The target was a DUF1659 domain-containing protein from Planococcaceae.

Target sequence: MAFSDFKNASIRCTYDNGLDANGKTKRKFKSYHNVKETAAAEGIFETAAILTNFGSKTLLDVEKQSAVTIYQ

Starting nanobody, numbered sequentially along its chain: QLQLVETGGGLVKPGGSLRLSCVVSGFTVSTSIMAWVRQAPGKELEWVSSIYPDVGNTYYEDSVKGRFTISTDNAKNTLYLQMSSLKPEDTAVYYCARIVLRGRLLTYWGQGTQVTVSS

Predicted complex (target, then binder):
Amino acid sequence: MAFSDFKNASIRCTYDNGLDANGKTKRKFKSYHNVKETAAAEGIFETAAILTNFGSKTLLDVEKQSAVTIYQ
Amino acid sequence: QLQLVETGGGLVKPGGSLRLSCVVSGFTVSTSIMAWVRQAPGKELEWVSSIYPDVGNTYYEDSVKGRFTISTDNAKNTLYLQMSSLKPEDTAVYYCARIVLRGRLLTYWGQGTQVTVSS
């Protein structure tokens, strides 16, 4: 018998980081840790959008990444 | 009407500590996205820290991580910035701000409090 408990959650933002010499899009990732388990998409997007505004990069994607601890 | 009033600034030696306070009226701090921003003389505004109730965490600009702590006191409707290990480069006017996203970013801030870190 195995169990799982919430361990942590993060927001991962993907930013446009310009073009390389061949014209392909470069990307930059930034993670914001210690997001509460119950955070909903609306709050996560609002947080990402506001943090992006401070950093002046273009936001391409926002993810909630969660981990659980598995044990017996 | 919204009011944000910053206090707690002053002159402090390098390595010292200060706690800034922002007393708020017209809205509830504990359910609002709040930030500290600063402006050194002749420089652009710089984000310092912000608190996000809906995600349950706070975030910091890299140069202040581990030295500054943002917090709230819900009973007093007050936002704080605890600053320690202060450096001359932390010298700035510090503003308390409320941030609202309504199709666009809206920022409401106070008059600021001066922090000077000098020998």

All structures and binding outcomes described here were predicted by computation, and none was measured.

## Candidate 1: G56→Y and L105→Y

The starting nanobody was the first template, meaning the best design so far. Its G56, in CDR2, grazed target N34 and K36, while L105, in CDR3, rested on target I50 and N53. With tyrosine at both positions, binding was expected to be weaker than the template's. No reliable complex emerged; the added bulk may have been hard to accommodate at either site.

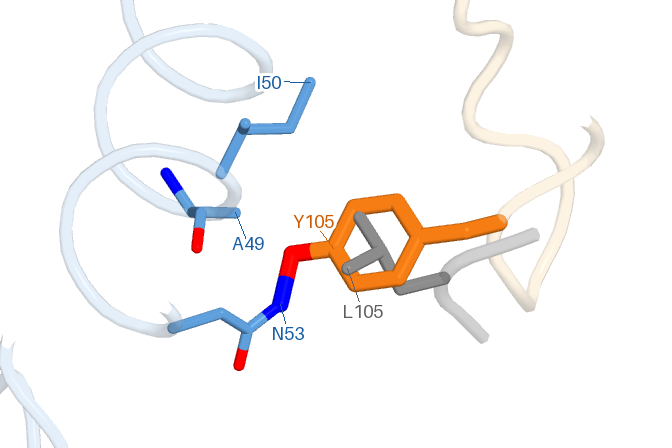
L105→Y near target A49, I50 and N53, with the old side chain gray, the new one orange and target residues blue. Here and below, any dashes link polar atoms that lie close in one sampled model; some don't hold up in repeat predictions, and the text doesn't count them.

## Candidate 2: I99→L and L101→Y

In CDR3, I99 lay against target I50 and F54, and L101 against target E46. The double swap was predicted to be a far stronger binder and became the template. L99 kept the same partners, Y101 met target A49 and I50, and binder D54 gained contact with target G43. A better fit to the helix's nonpolar face was plausible, although neither swap could be credited alone.

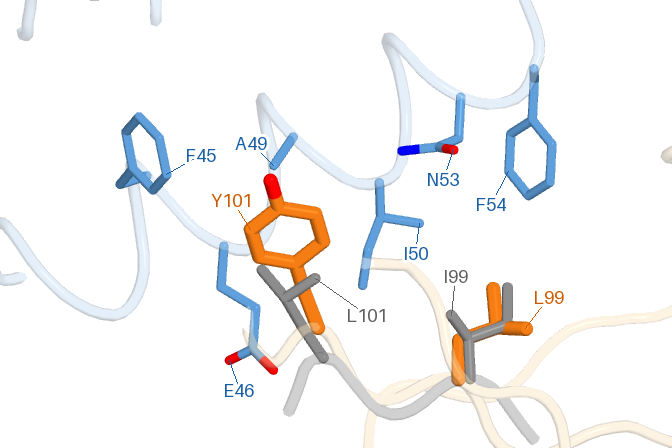
I99→L and L101→Y with target E46, A49, I50 and F54.

## Candidate 3: Y52→L

Y52, in CDR2, sat against T47, I50 and L51 of the target helix. The predicted effect of leucine was strongly unfavorable. The variant could not be placed reliably on the target, suggesting that this patch needed a broad aromatic ring and that hydrophobicity alone was insufficient.

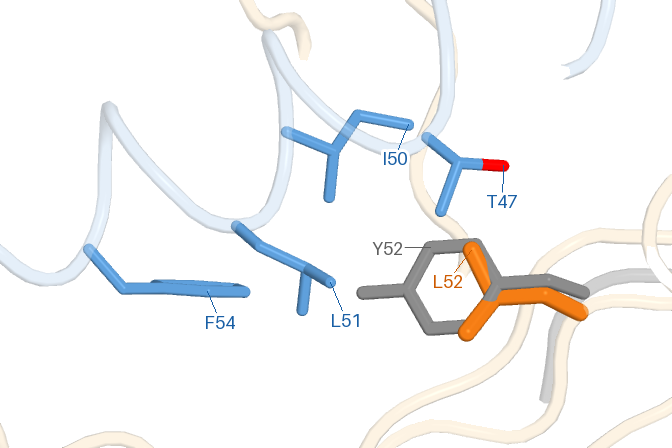
Y52→L beside target T47, I50, L51 and F54.

## Candidate 4: Y101→W

Binder Y101 covered target A49 and I50. Tryptophan seemed not to matter for predicted binding, and the template kept tyrosine. W101 held both contacts and added target E46, so the site apparently had room for a larger ring without rewarding it.

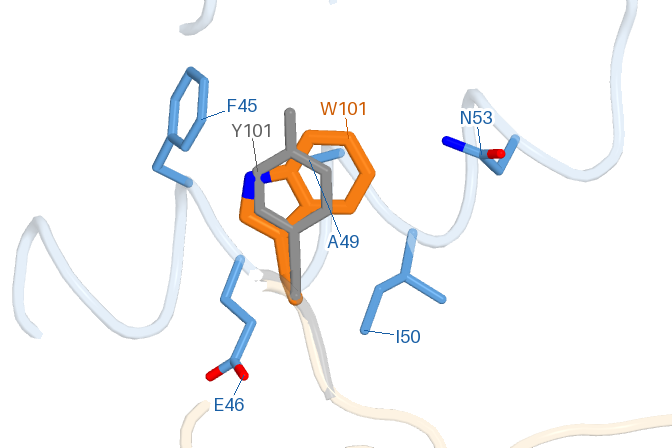
Y101→W near target E46, A49 and I50.

## Candidate 5: N57→T and L105→H

N57, in CDR2, hydrogen-bonded to the backbone of target H33 and N34 and leaned on N34, while binder L105 touched target I50 and N53. The pair of swaps was expected to weaken binding. T57 retained the N34 interactions but lost the H33 bond, and H105 only brushed N53. Either the missing bond or the reduced nonpolar contact could have been responsible.

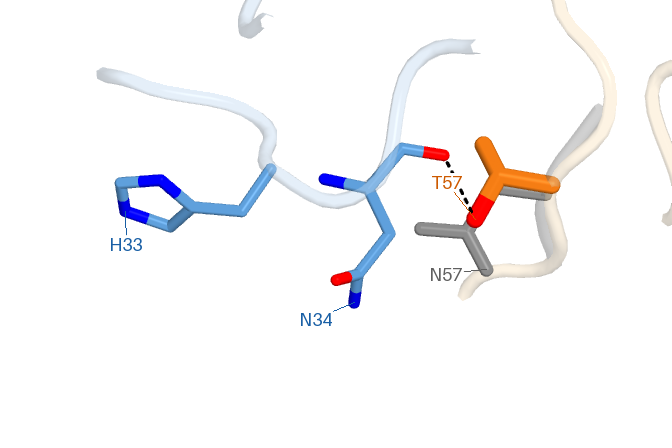
N57→T beside target H33 and N34.

## Candidate 6: Y59→F

Y59, in CDR2, contacted target Y32 and L51 and hydrogen-bonded to the backbone of target H33. Versus the template, the phenylalanine variant was predicted to be much the weaker binder. It gave no dependable binding geometry. Because the swap removed only a hydroxyl, that group probably mattered in this template, perhaps through its backbone bond.

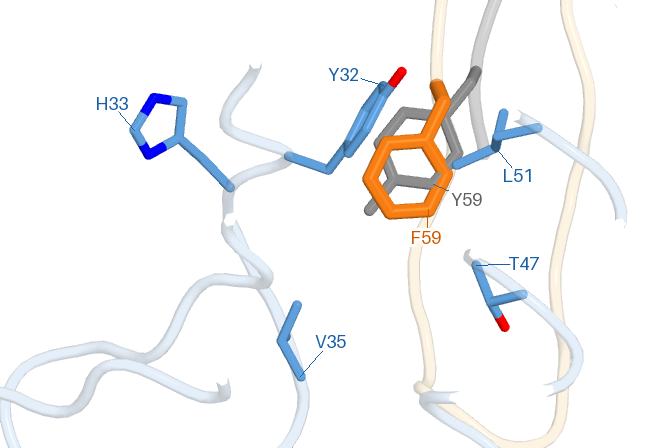
Y59→F among target Y32, H33 and L51.

## Candidate 7: G56→T

Binder G56 made only glancing contact with target N34 and K36. Threonine had essentially no effect on computed binding and was not retained. T56 hydrogen-bonded to the N34 backbone and lay against K36. Among several nearby shifts, the backbone bond to target K36 passed from binder V55 to D54, so the loop may simply have traded one set of interactions for another.

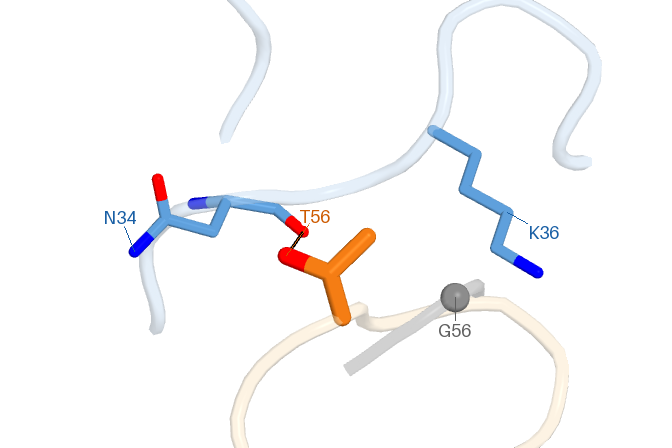
G56→T next to target N34 and K36.

## Candidate 8: Y52→F

This swap removed the hydroxyl from binder Y52, which touched target T47, I50 and L51. It appeared to help predicted binding, and the variant became the template. F52 kept all three contacts, while binder D54 lost target G43. The contacts did not explain the gain, though a ring without a polar group may have better suited this largely nonpolar patch.

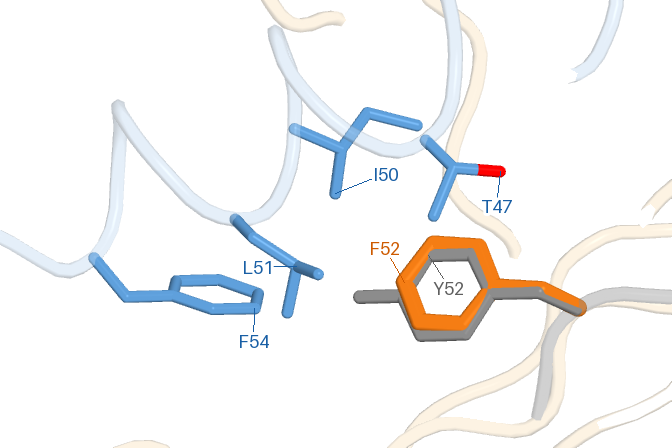
Y52→F beside target T47, I50, L51 and F54.

## Candidate 9: V55→A

V55, in CDR2, nestled among target V35, A39, I44 and T47 and shared a backbone hydrogen bond with target K36. With alanine, binding was expected to be far weaker than the template's. No trustworthy complex was obtained. Alanine can form the same backbone bond, so the likelier cause was the loss of two methyl groups from the pocket.

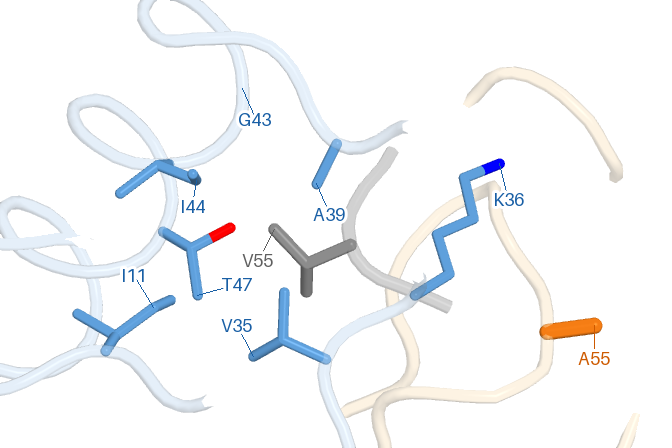
V55→A laid onto the earlier design's pose, among target V35, K36, A39, I44 and T47.

## Candidate 10: L99→W

Binder L99 rested on target I50 and F54. The tryptophan variant was modelled as a much weaker binder than the template. W99 touched the same two residues, leaving the drop unexplained by contacts, although its large, rigid ring may have fitted poorly.

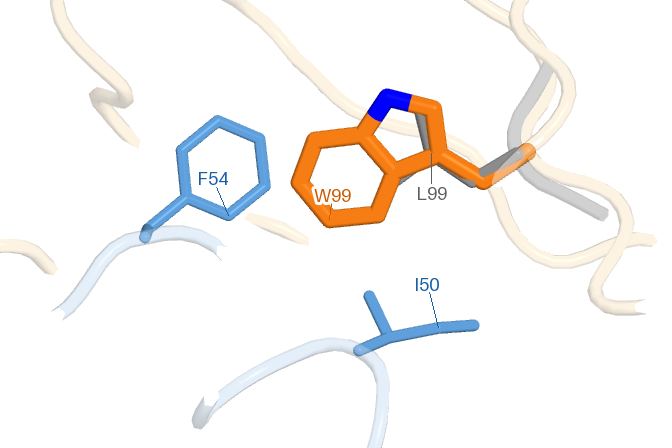
L99→W with target I50 and F54.

## Candidate 11: I33→H and L99→Y

I33, in CDR1, touched target E46 and I50, and binder L99 touched target I50 and F54. The swaps' joint effect on predicted binding was unfavorable. Both positions kept their partners, but binder Y59 lost target L51, binder Y101 exchanged target I50 for E46, and framework V37 reached target F54. The new rings may have displaced their neighbors, with neither swap separately implicated.

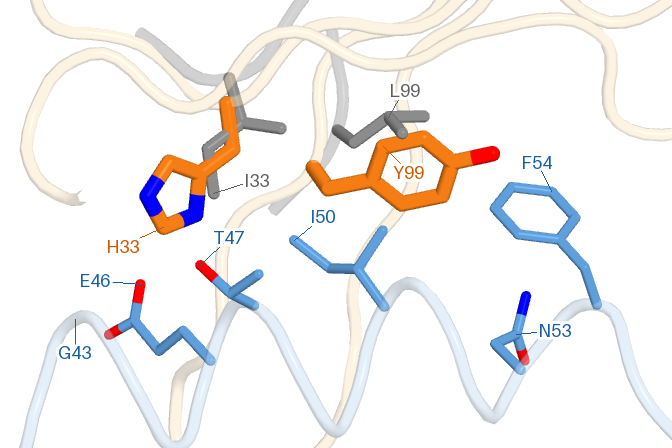
I33→H and L99→Y near target E46, I50 and F54.

## Candidate 12: D54→E

D54, in CDR2, lay close to the similarly charged target E46. Lengthening it to glutamate seemed to hurt modelled binding. E54 gained contact with target G43 but remained near E46, where repulsion may have outweighed the added packing.

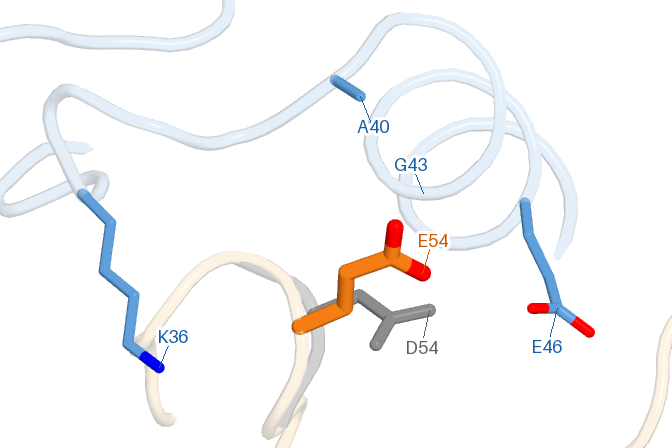
D54→E near target K36, G43 and E46.

## Candidate 13: N57→Q

Binder N57 hydrogen-bonded to the target backbone at H33 and N34. For the glutamine variant, weaker binding was expected. Q57 kept the H33 bond and reached target Y32 but lost its interactions with N34. The longer amide apparently gave up more than it recovered.

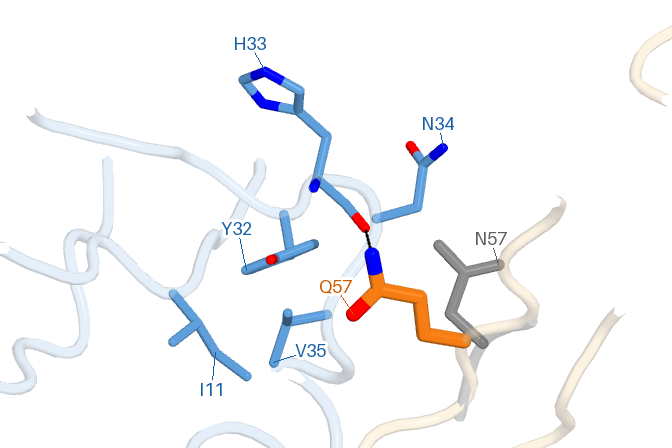
N57→Q beside target Y32, H33 and N34.

## Candidate 14: N57→M

Methionine replaced the same binder asparagine, with its bonds to target H33 and N34. This variant was predicted to be the stronger binder and became the template. M57 made neither bond and instead lay against target Y32 and V35. Nonpolar contact probably more than compensated, since methionine, unlike either amide, pays little penalty for leaving water.

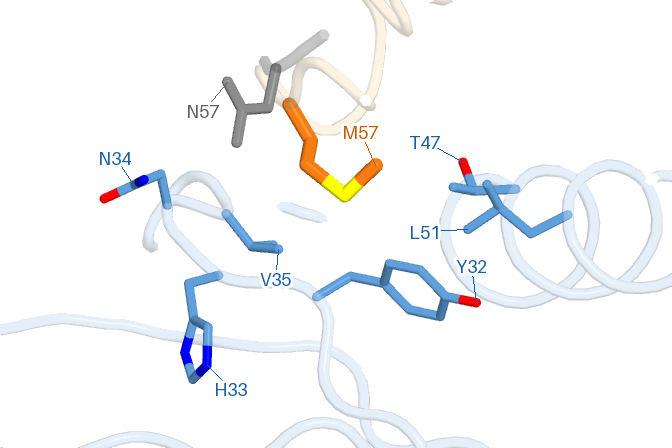
N57→M among target Y32, H33, N34 and V35.

## Candidate 15: M57→E and Y101→D

Binder M57 contacted target Y32 and V35, and binder Y101 contacted target A49 and I50. The computed effect of the two acidic swaps was strongly unfavorable. No reliable arrangement was found. Either charge could have been costly against a nonpolar surface, and D101 may also have been repelled by target E46.

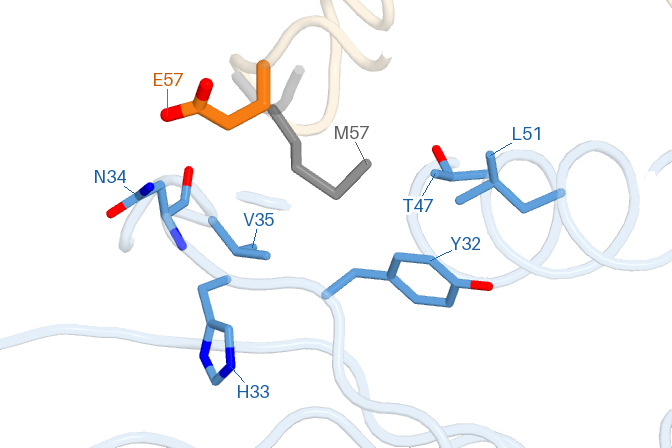
M57→E near target Y32 and V35.

## Candidate 16: F52→G and Y101→L

Binder F52 covered target T47, I50 and L51, while binder Y101 met target A49 and I50. Together, the swaps appeared to harm predicted binding severely. The complex could not be modelled with confidence. Loss of the ring at position 52 was the likelier cause, given candidate 3, but was not isolated here.

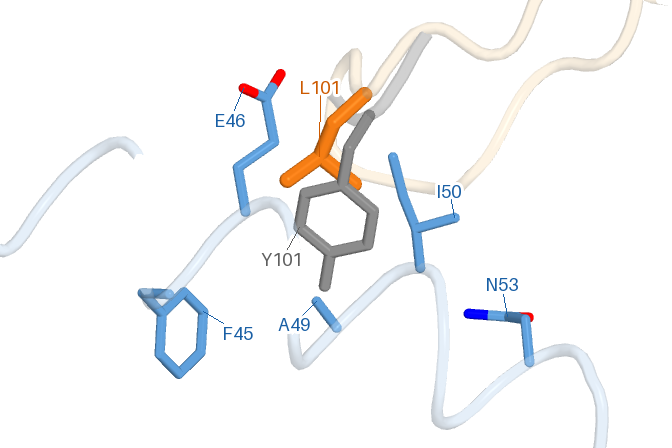
Y101→L laid onto the earlier design's pose, near target E46, A49 and I50.

## Candidate 17: L99→I and Y101→A

In the template, L99 touched target I50 and F54, and Y101 touched target A49 and I50. With both swapped, binding was expected to be weaker. I99 retained only I50, A101 touched only target E46, and binder I33 lost E46. Thinner coverage of the helix was a likely reason, to which either swap could have contributed.

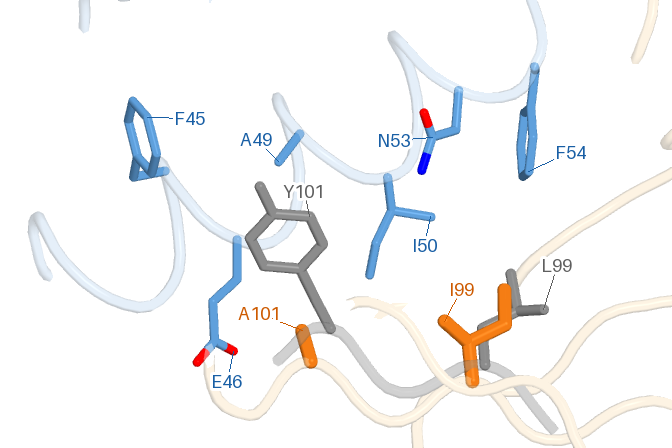
L99→I and Y101→A with target E46, A49, I50 and F54.

## Candidate 18: I33→V and Y101→L

Binder I33 lay against target E46 and I50, and binder Y101 against target A49 and I50. The variant was predicted to bind about as well as the template, which stayed unchanged. V33 kept only I50, L101 touched E46 and I50, and binder L99 lost I50. A ring at position 101 thus seemed dispensable, at least alongside V33.

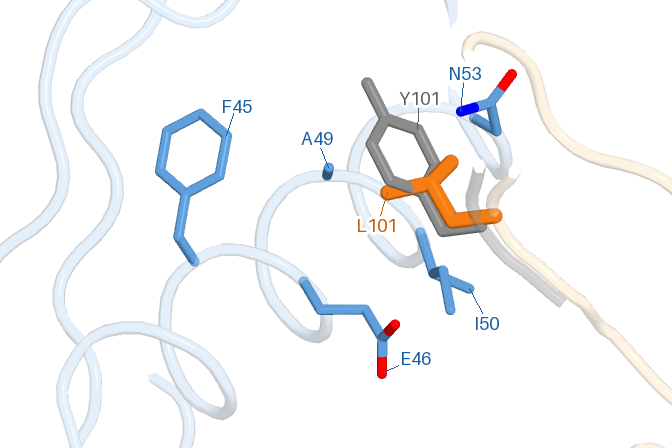
Y101→L beside target E46, A49 and I50.

## Final design and target preferences

The best design was candidate 14, which carried I99→L, L101→Y, Y52→F and N57→M. Its interface was modelled with confidence, and it was predicted to bind far better than the starting nanobody.

Final sequence: QLQLVETGGGLVKPGGSLRLSCVVSGFTVSTSIMAWVRQAPGKELEWVSSIFPDVGMTYYEDSVKGRFTISTDNAKNTLYLQMSSLKPEDTAVYYCARLVYRGRLLTYWGQGTQVTVSS

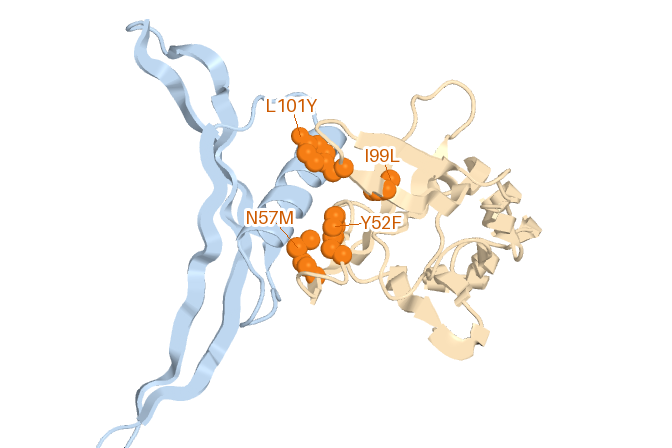
The final complex, with the target pale blue, the binder pale orange and side chains that differ from the start as orange spheres.

The predictions favored well-fitted nonpolar side chains over target T47, I50, L51 and F54, extending to target Y32 and V35. In the binder's CDR2, they favored an aromatic ring at 52, preferably phenylalanine, pocket-filling valine at 55, and methionine over either amide at 57. Tyrosine was preferred to phenylalanine at 59, although its hydrogen bond was absent from the final model. The backbones of binder P53 and V55 bonded to target K36, and framework W47 and S50 helped cover target F54.

In CDR3, the best-ranked designs combined leucine at 99 and 105 with a sizable hydrophobic residue at 101, where tyrosine, tryptophan and, alongside V33, leucine fared similarly. The predictions argued against removing the ring at binder position 52, shrinking 55, or placing glutamate at 54 or tryptophan at 99. Less certainly, because the swaps came in pairs, they also disfavored acidic residues at 57 and 101 and polar rings at 33, 56, 99 and 105.